# Mutations in a minibinder against a cyclophilin TM1367-like domain

The target was a cyclophilin TM1367-like domain-containing protein from the TACK group.

Target sequence: MKHKIHIDVESSKIILKLDDTYSPKTVNEFVEKLPFTVDLNVWGDEIYSSKSPITQPEENAKSPVELNDVAYWPTGKAICLFYGPTPIGNPGEITPASPVNVIGKVVSPDKSILSMVDGTKATFRKA

Starting binder sequence: SKKILKKILDDLEKTYYKIKEMYDEYLAEGGDKDSTFSKAVKSLLEDMKVIAKTLHFQIKELQ

All structures and changes in binding described here were computed, not observed experimentally.

## K53L

The starting design served as the first reference. In its second helix, K53 lay against target residues W43, Y48, W73 and A97 and formed a salt bridge with the target's E46. Replacing it with leucine was predicted to impair binding severely. The candidate could not be placed reliably on the target, perhaps because leucine offered hydrocarbon surface without lysine's reach or charge.

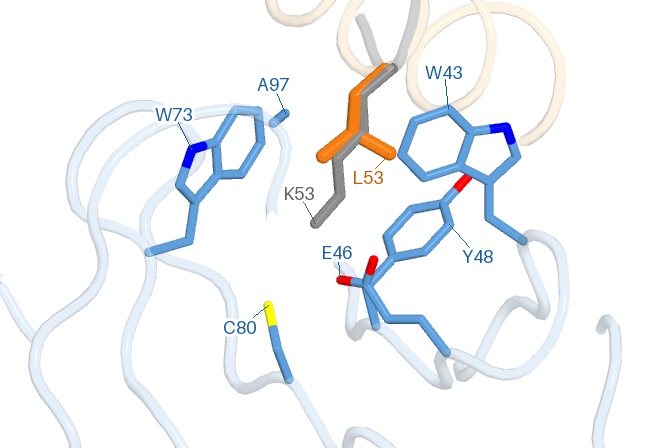
K53L, with the old side chain in gray, the new one in orange, and target residues including W43, E46 and Y48 in blue. The close-ups each come from a single predicted structure, whose polar contacts are dashed; some don't hold up in repeat predictions, and the text doesn't count them.

## Y16S

Serine replaced the binder's Y16, which rested against target I88 from the first helix. This candidate ranked far lower than the reference. Its binding geometry was uncertain, but so small a side chain would probably leave the hydrophobic I88 poorly covered.

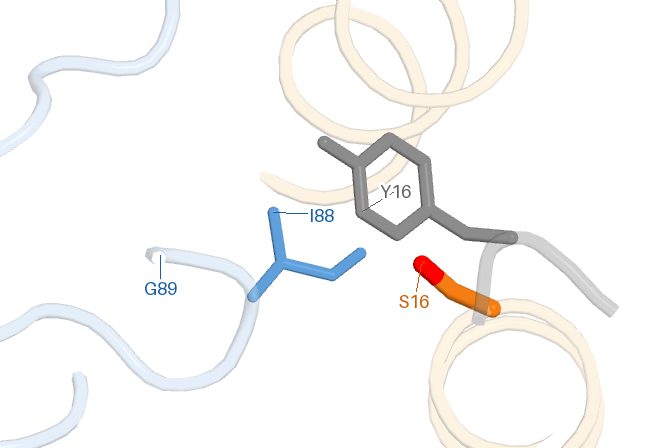
Y16S beside target residues I88 and G89.

## Y17H

The neighbouring binder residue, Y17, also touched target I88 and hydrogen-bonded to the target backbone at P87 and G89. Mutation to histidine was predicted to improve binding greatly, and the candidate became the reference. H17 kept the I88 contact and the bond to P87 but lost the bond to G89. Meanwhile, the binder's E13 gained a hydrogen bond to target W43 and a contact with target P87. The smaller ring may have let the first helix settle more favorably, outweighing the lost bond.

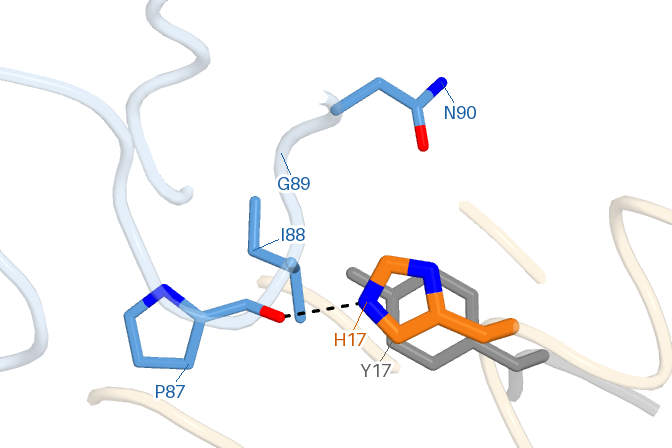
Y17H with target residues P87, I88, G89 and N90.

## H56V

Valine was substituted for the binder's H56, a second-helix residue that lay against target W43 and Y48 and hydrogen-bonded to Y48 and the backbone of target V42. The predicted effect was strongly negative. No dependable complex emerged, plausibly because the valine side chain cannot form hydrogen bonds.

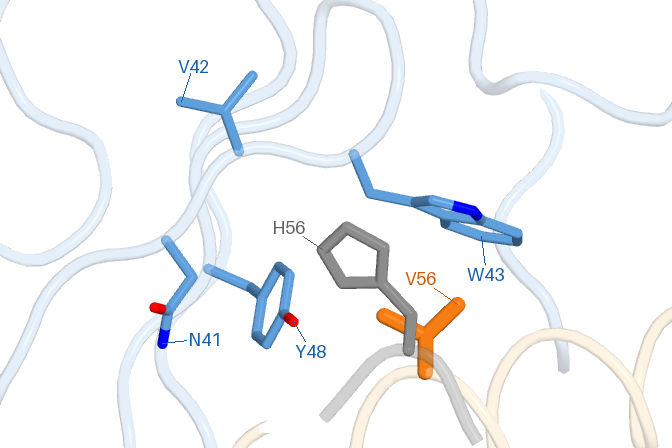
H56V among target residues N41, V42, W43 and Y48.

## K53W

This candidate put tryptophan in place of the binder's K53, amid the target's aromatic rings and next to its E46. It ranked far lower, and its placement was unresolved. A rigid, bulky ring would forfeit the salt bridge and might crowd a site suited to a slender chain.

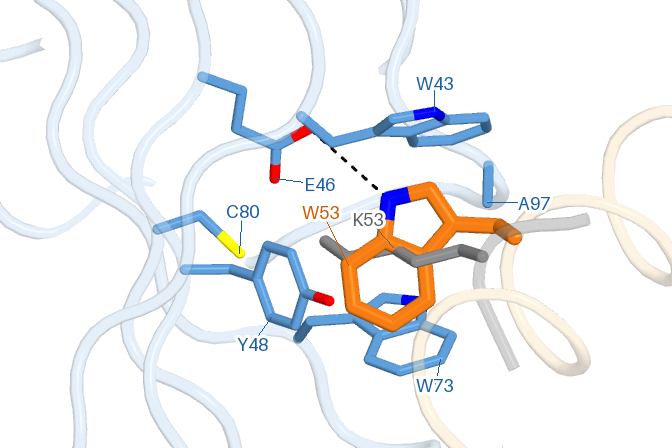
K53W with target residues including W43, E46, Y48 and W73.

## V50W

The binder's V50, in the second helix, only grazed target T75, A97 and S98. Enlarging it to tryptophan was predicted to be very harmful. The new contacts could not be established, although the result suggested that light contact did not mean there was room to spare.

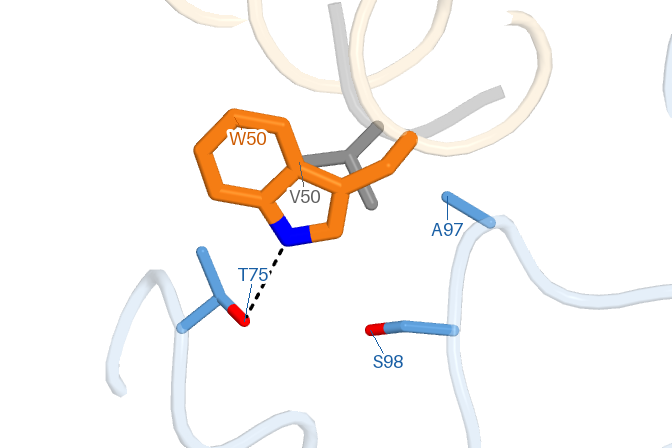
V50W near target residues T75, A97 and S98.

## K33P

Proline replaced K33, a binder loop residue with no persistent target contact. The mutation was predicted to be harmless but brought no gain, so it was not retained. P33 likewise stayed clear of the target, which probably explained the indifference.

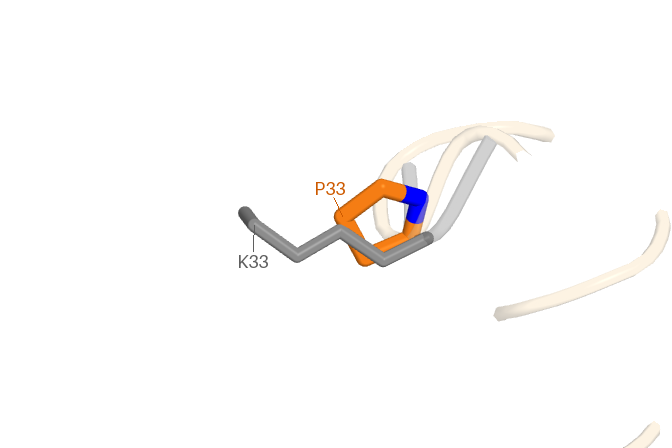
K33P in the binder loop, with no target residue near enough to show.

## K53E

Glutamate reversed the charge of the binder's K53, the salt-bridge partner of target E46. The predicted effect was large and negative. No trustworthy arrangement was obtained, and repulsion between the carboxylates may have compounded the loss of the ion pair.

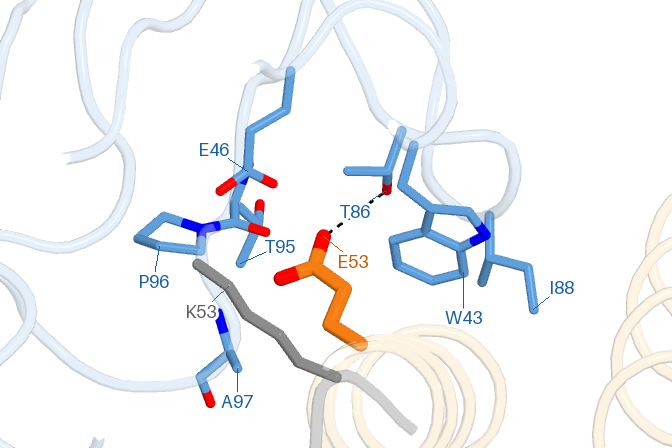
K53E with target residues including W43, E46, I88 and A97.

## V50F

Phenylalanine took the place of the binder's V50, at the fringe of target T75, A97 and S98. The candidate ranked far below the reference and had no well-defined binding mode. Together with V50W, this pointed to a space too tight for an aromatic ring.

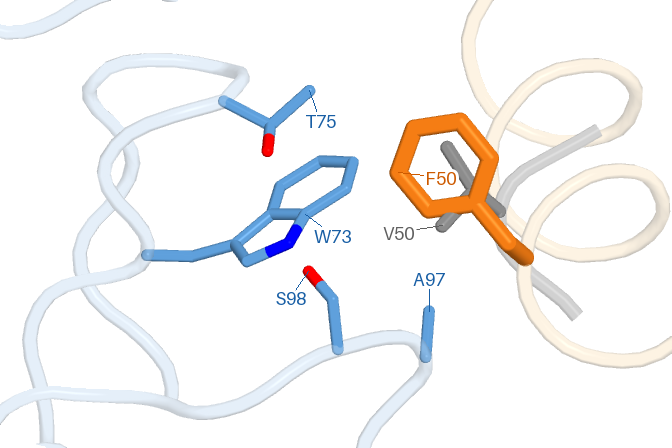
V50F near target residues W73, T75, A97 and S98.

## H17M

The binder's H17, which touched target I88 and bonded to the backbone of target P87, was changed to methionine. This was predicted to impair binding, and histidine was kept. M17 preserved the I88 contact without the hydrogen bond, suggesting that packing supplied only part of histidine's contribution.

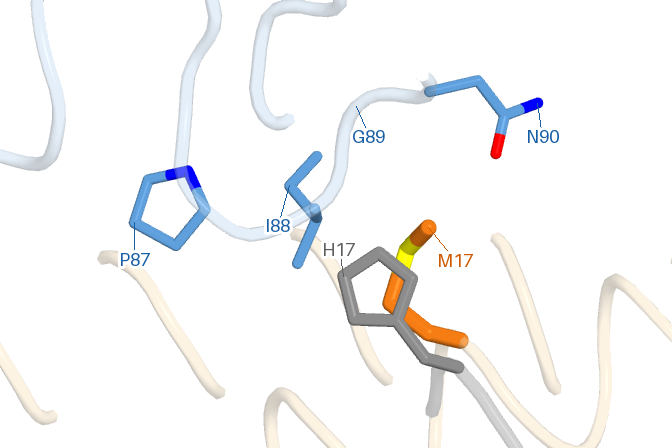
H17M alongside target residues P87 to N90.

## K49Y

In the reference, the second-helix residue K49 leaned on target I88 and A97. Tyrosine at this position was predicted to be highly harmful. The complex was too uncertain to interpret in detail, though a stiff ring may have fitted less readily than lysine's flexible chain.

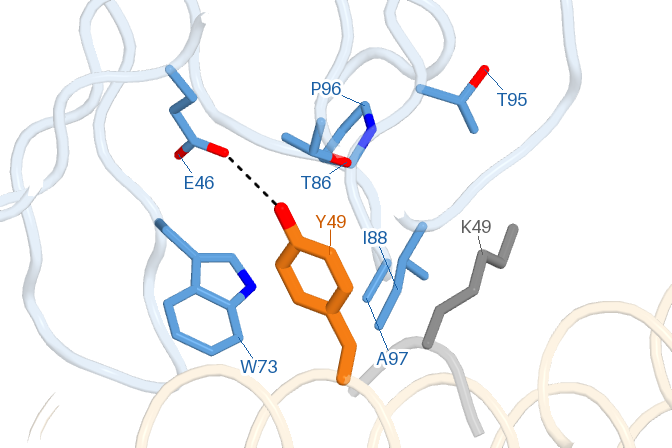
K49Y with target residues including I88, T95 and A97.

## E13D

Aspartate shortened the binder's E13, which reached from the first helix to touch target P87 and hydrogen-bond to target W43. The candidate ranked much lower and could not be positioned with confidence. Since the charge was unchanged, glutamate's extra length was probably what mattered.

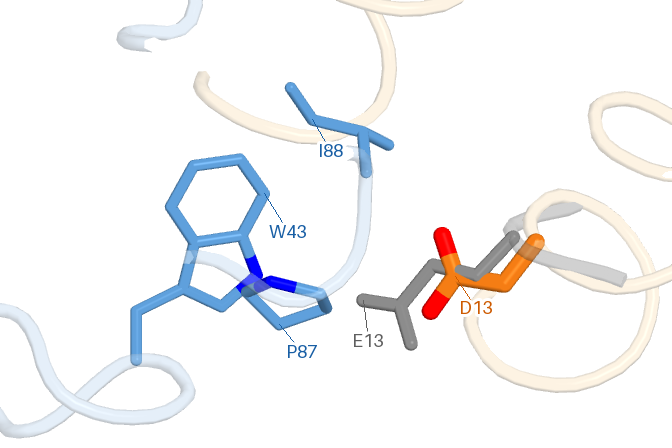
E13D laid onto the earlier design's pose, with target residues W43, P87 and I88.

## F57M

Methionine replaced the binder's F57, a second-helix residue that contacted target Y48 and S50 and hydrogen-bonded to Y48 through its own backbone. The mutation was predicted to be helpful and joined Y17H in the reference. M57 kept these interactions and also reached target G76, while the binder's E61 no longer sat near the like-charged target D39. The flexible chain may have followed the surface better than a ring, with reduced repulsion possibly contributing.

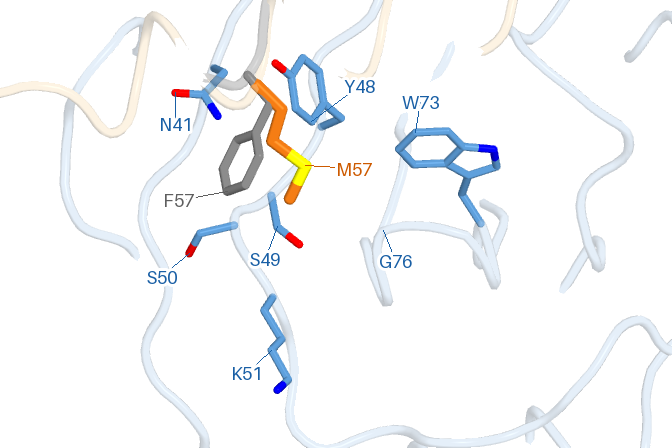
F57M with target residues including Y48, S50 and G76.

## H56N

The binder's H56, hydrogen-bonded to target V42 and Y48, was exchanged for asparagine. Binding was predicted to be greatly impaired. N56 still touched target W43 and Y48 and bonded to Y48, but the bond to the V42 backbone disappeared, and the binder's M57 lost contact with target S50 and G76. Polarity alone thus seemed insufficient without histidine's reach and shape.

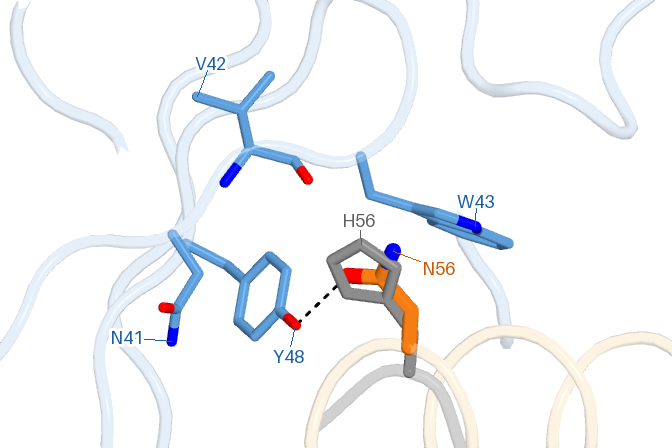
H56N among target residues N41, V42, W43 and Y48.

## K53I

Isoleucine was introduced at the binder's K53, which combined aromatic contacts with the salt bridge to target E46. The predicted effect was sharply negative. I53 still met target W43, Y48, W73 and A97, but the salt bridge was gone. Although the binder's Y16 gained contact with target G89, its M57 lost the backbone bond to target Y48 and the contacts with S50 and G76. As with the other replacements here, the missing positive charge was a likely cause.

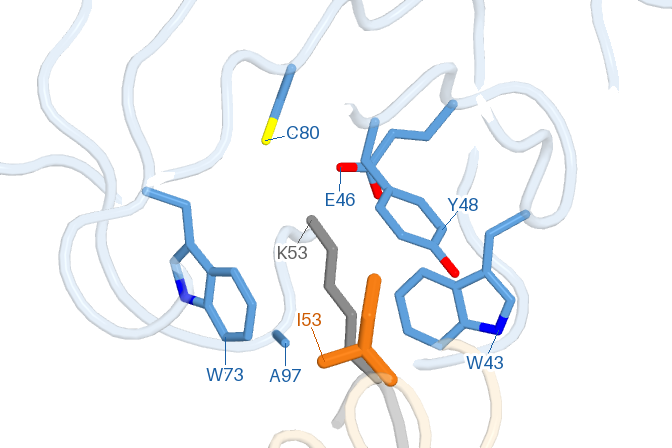
K53I with target residues including W43, E46, Y48 and W73.

## K60I

Near the end of the second helix, the binder's K60 touched target N41 and formed a salt bridge with target D118. With isoleucine there, the candidate ranked far lower. I60 lay instead against target Y48, S50, K51 and W73, and the binder's M57 traded target S50 and G76 for W73. These changes suggested that the helix had shifted once its charged anchor was removed.

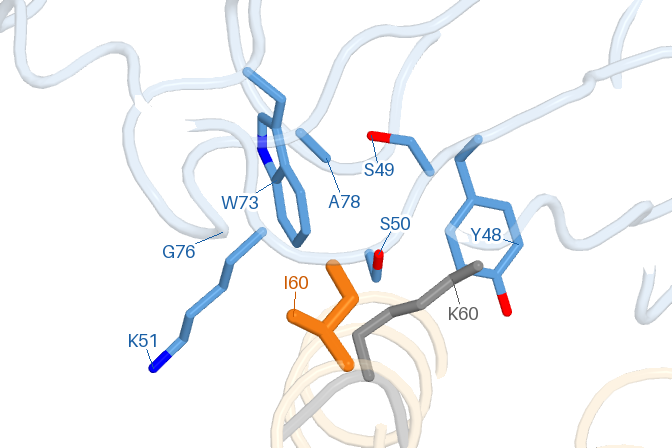
K60I with the old binder laid onto the new pose, near target residues including Y48, S50, K51 and W73.

## Y17H/F57M

The best design overall carried Y17H/F57M. It ranked far higher than the starting design, and its interface was modelled with confidence.

Final binder sequence: SKKILKKILDDLEKTYHKIKEMYDEYLAEGGDKDSTFSKAVKSLLEDMKVIAKTLHMQIKELQ

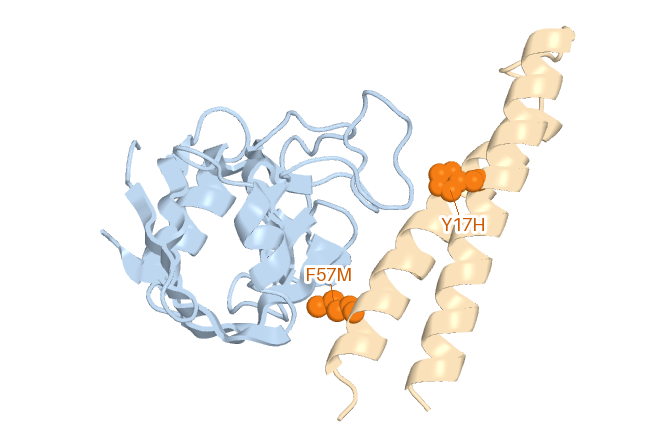
The whole Y17H/F57M complex, with the target in pale blue, the binder in pale orange and the mutated side chains as orange spheres.

On the binder's first helix, the predictions favored a glutamate at position 13, long enough to reach target W43, and a large side chain such as tyrosine at 16 to cover target I88. At 17 they favored histidine, a compact ring able to touch I88 while bonding to the backbone of target P87.

On the second helix, they favored lysines at 53 and 60, paired with target E46 and D118 respectively, and a flexible lysine at 49 against target I88 and A97. Histidine at 56 bridged target V42 and Y48, and methionine suited 57 better than phenylalanine. The changes to avoid, by these predictions, were removing either salt bridge, shortening the side chains at 13, 16 or 56, giving up the hydrogen bond at 17, and placing aromatic bulk at 49 or 50.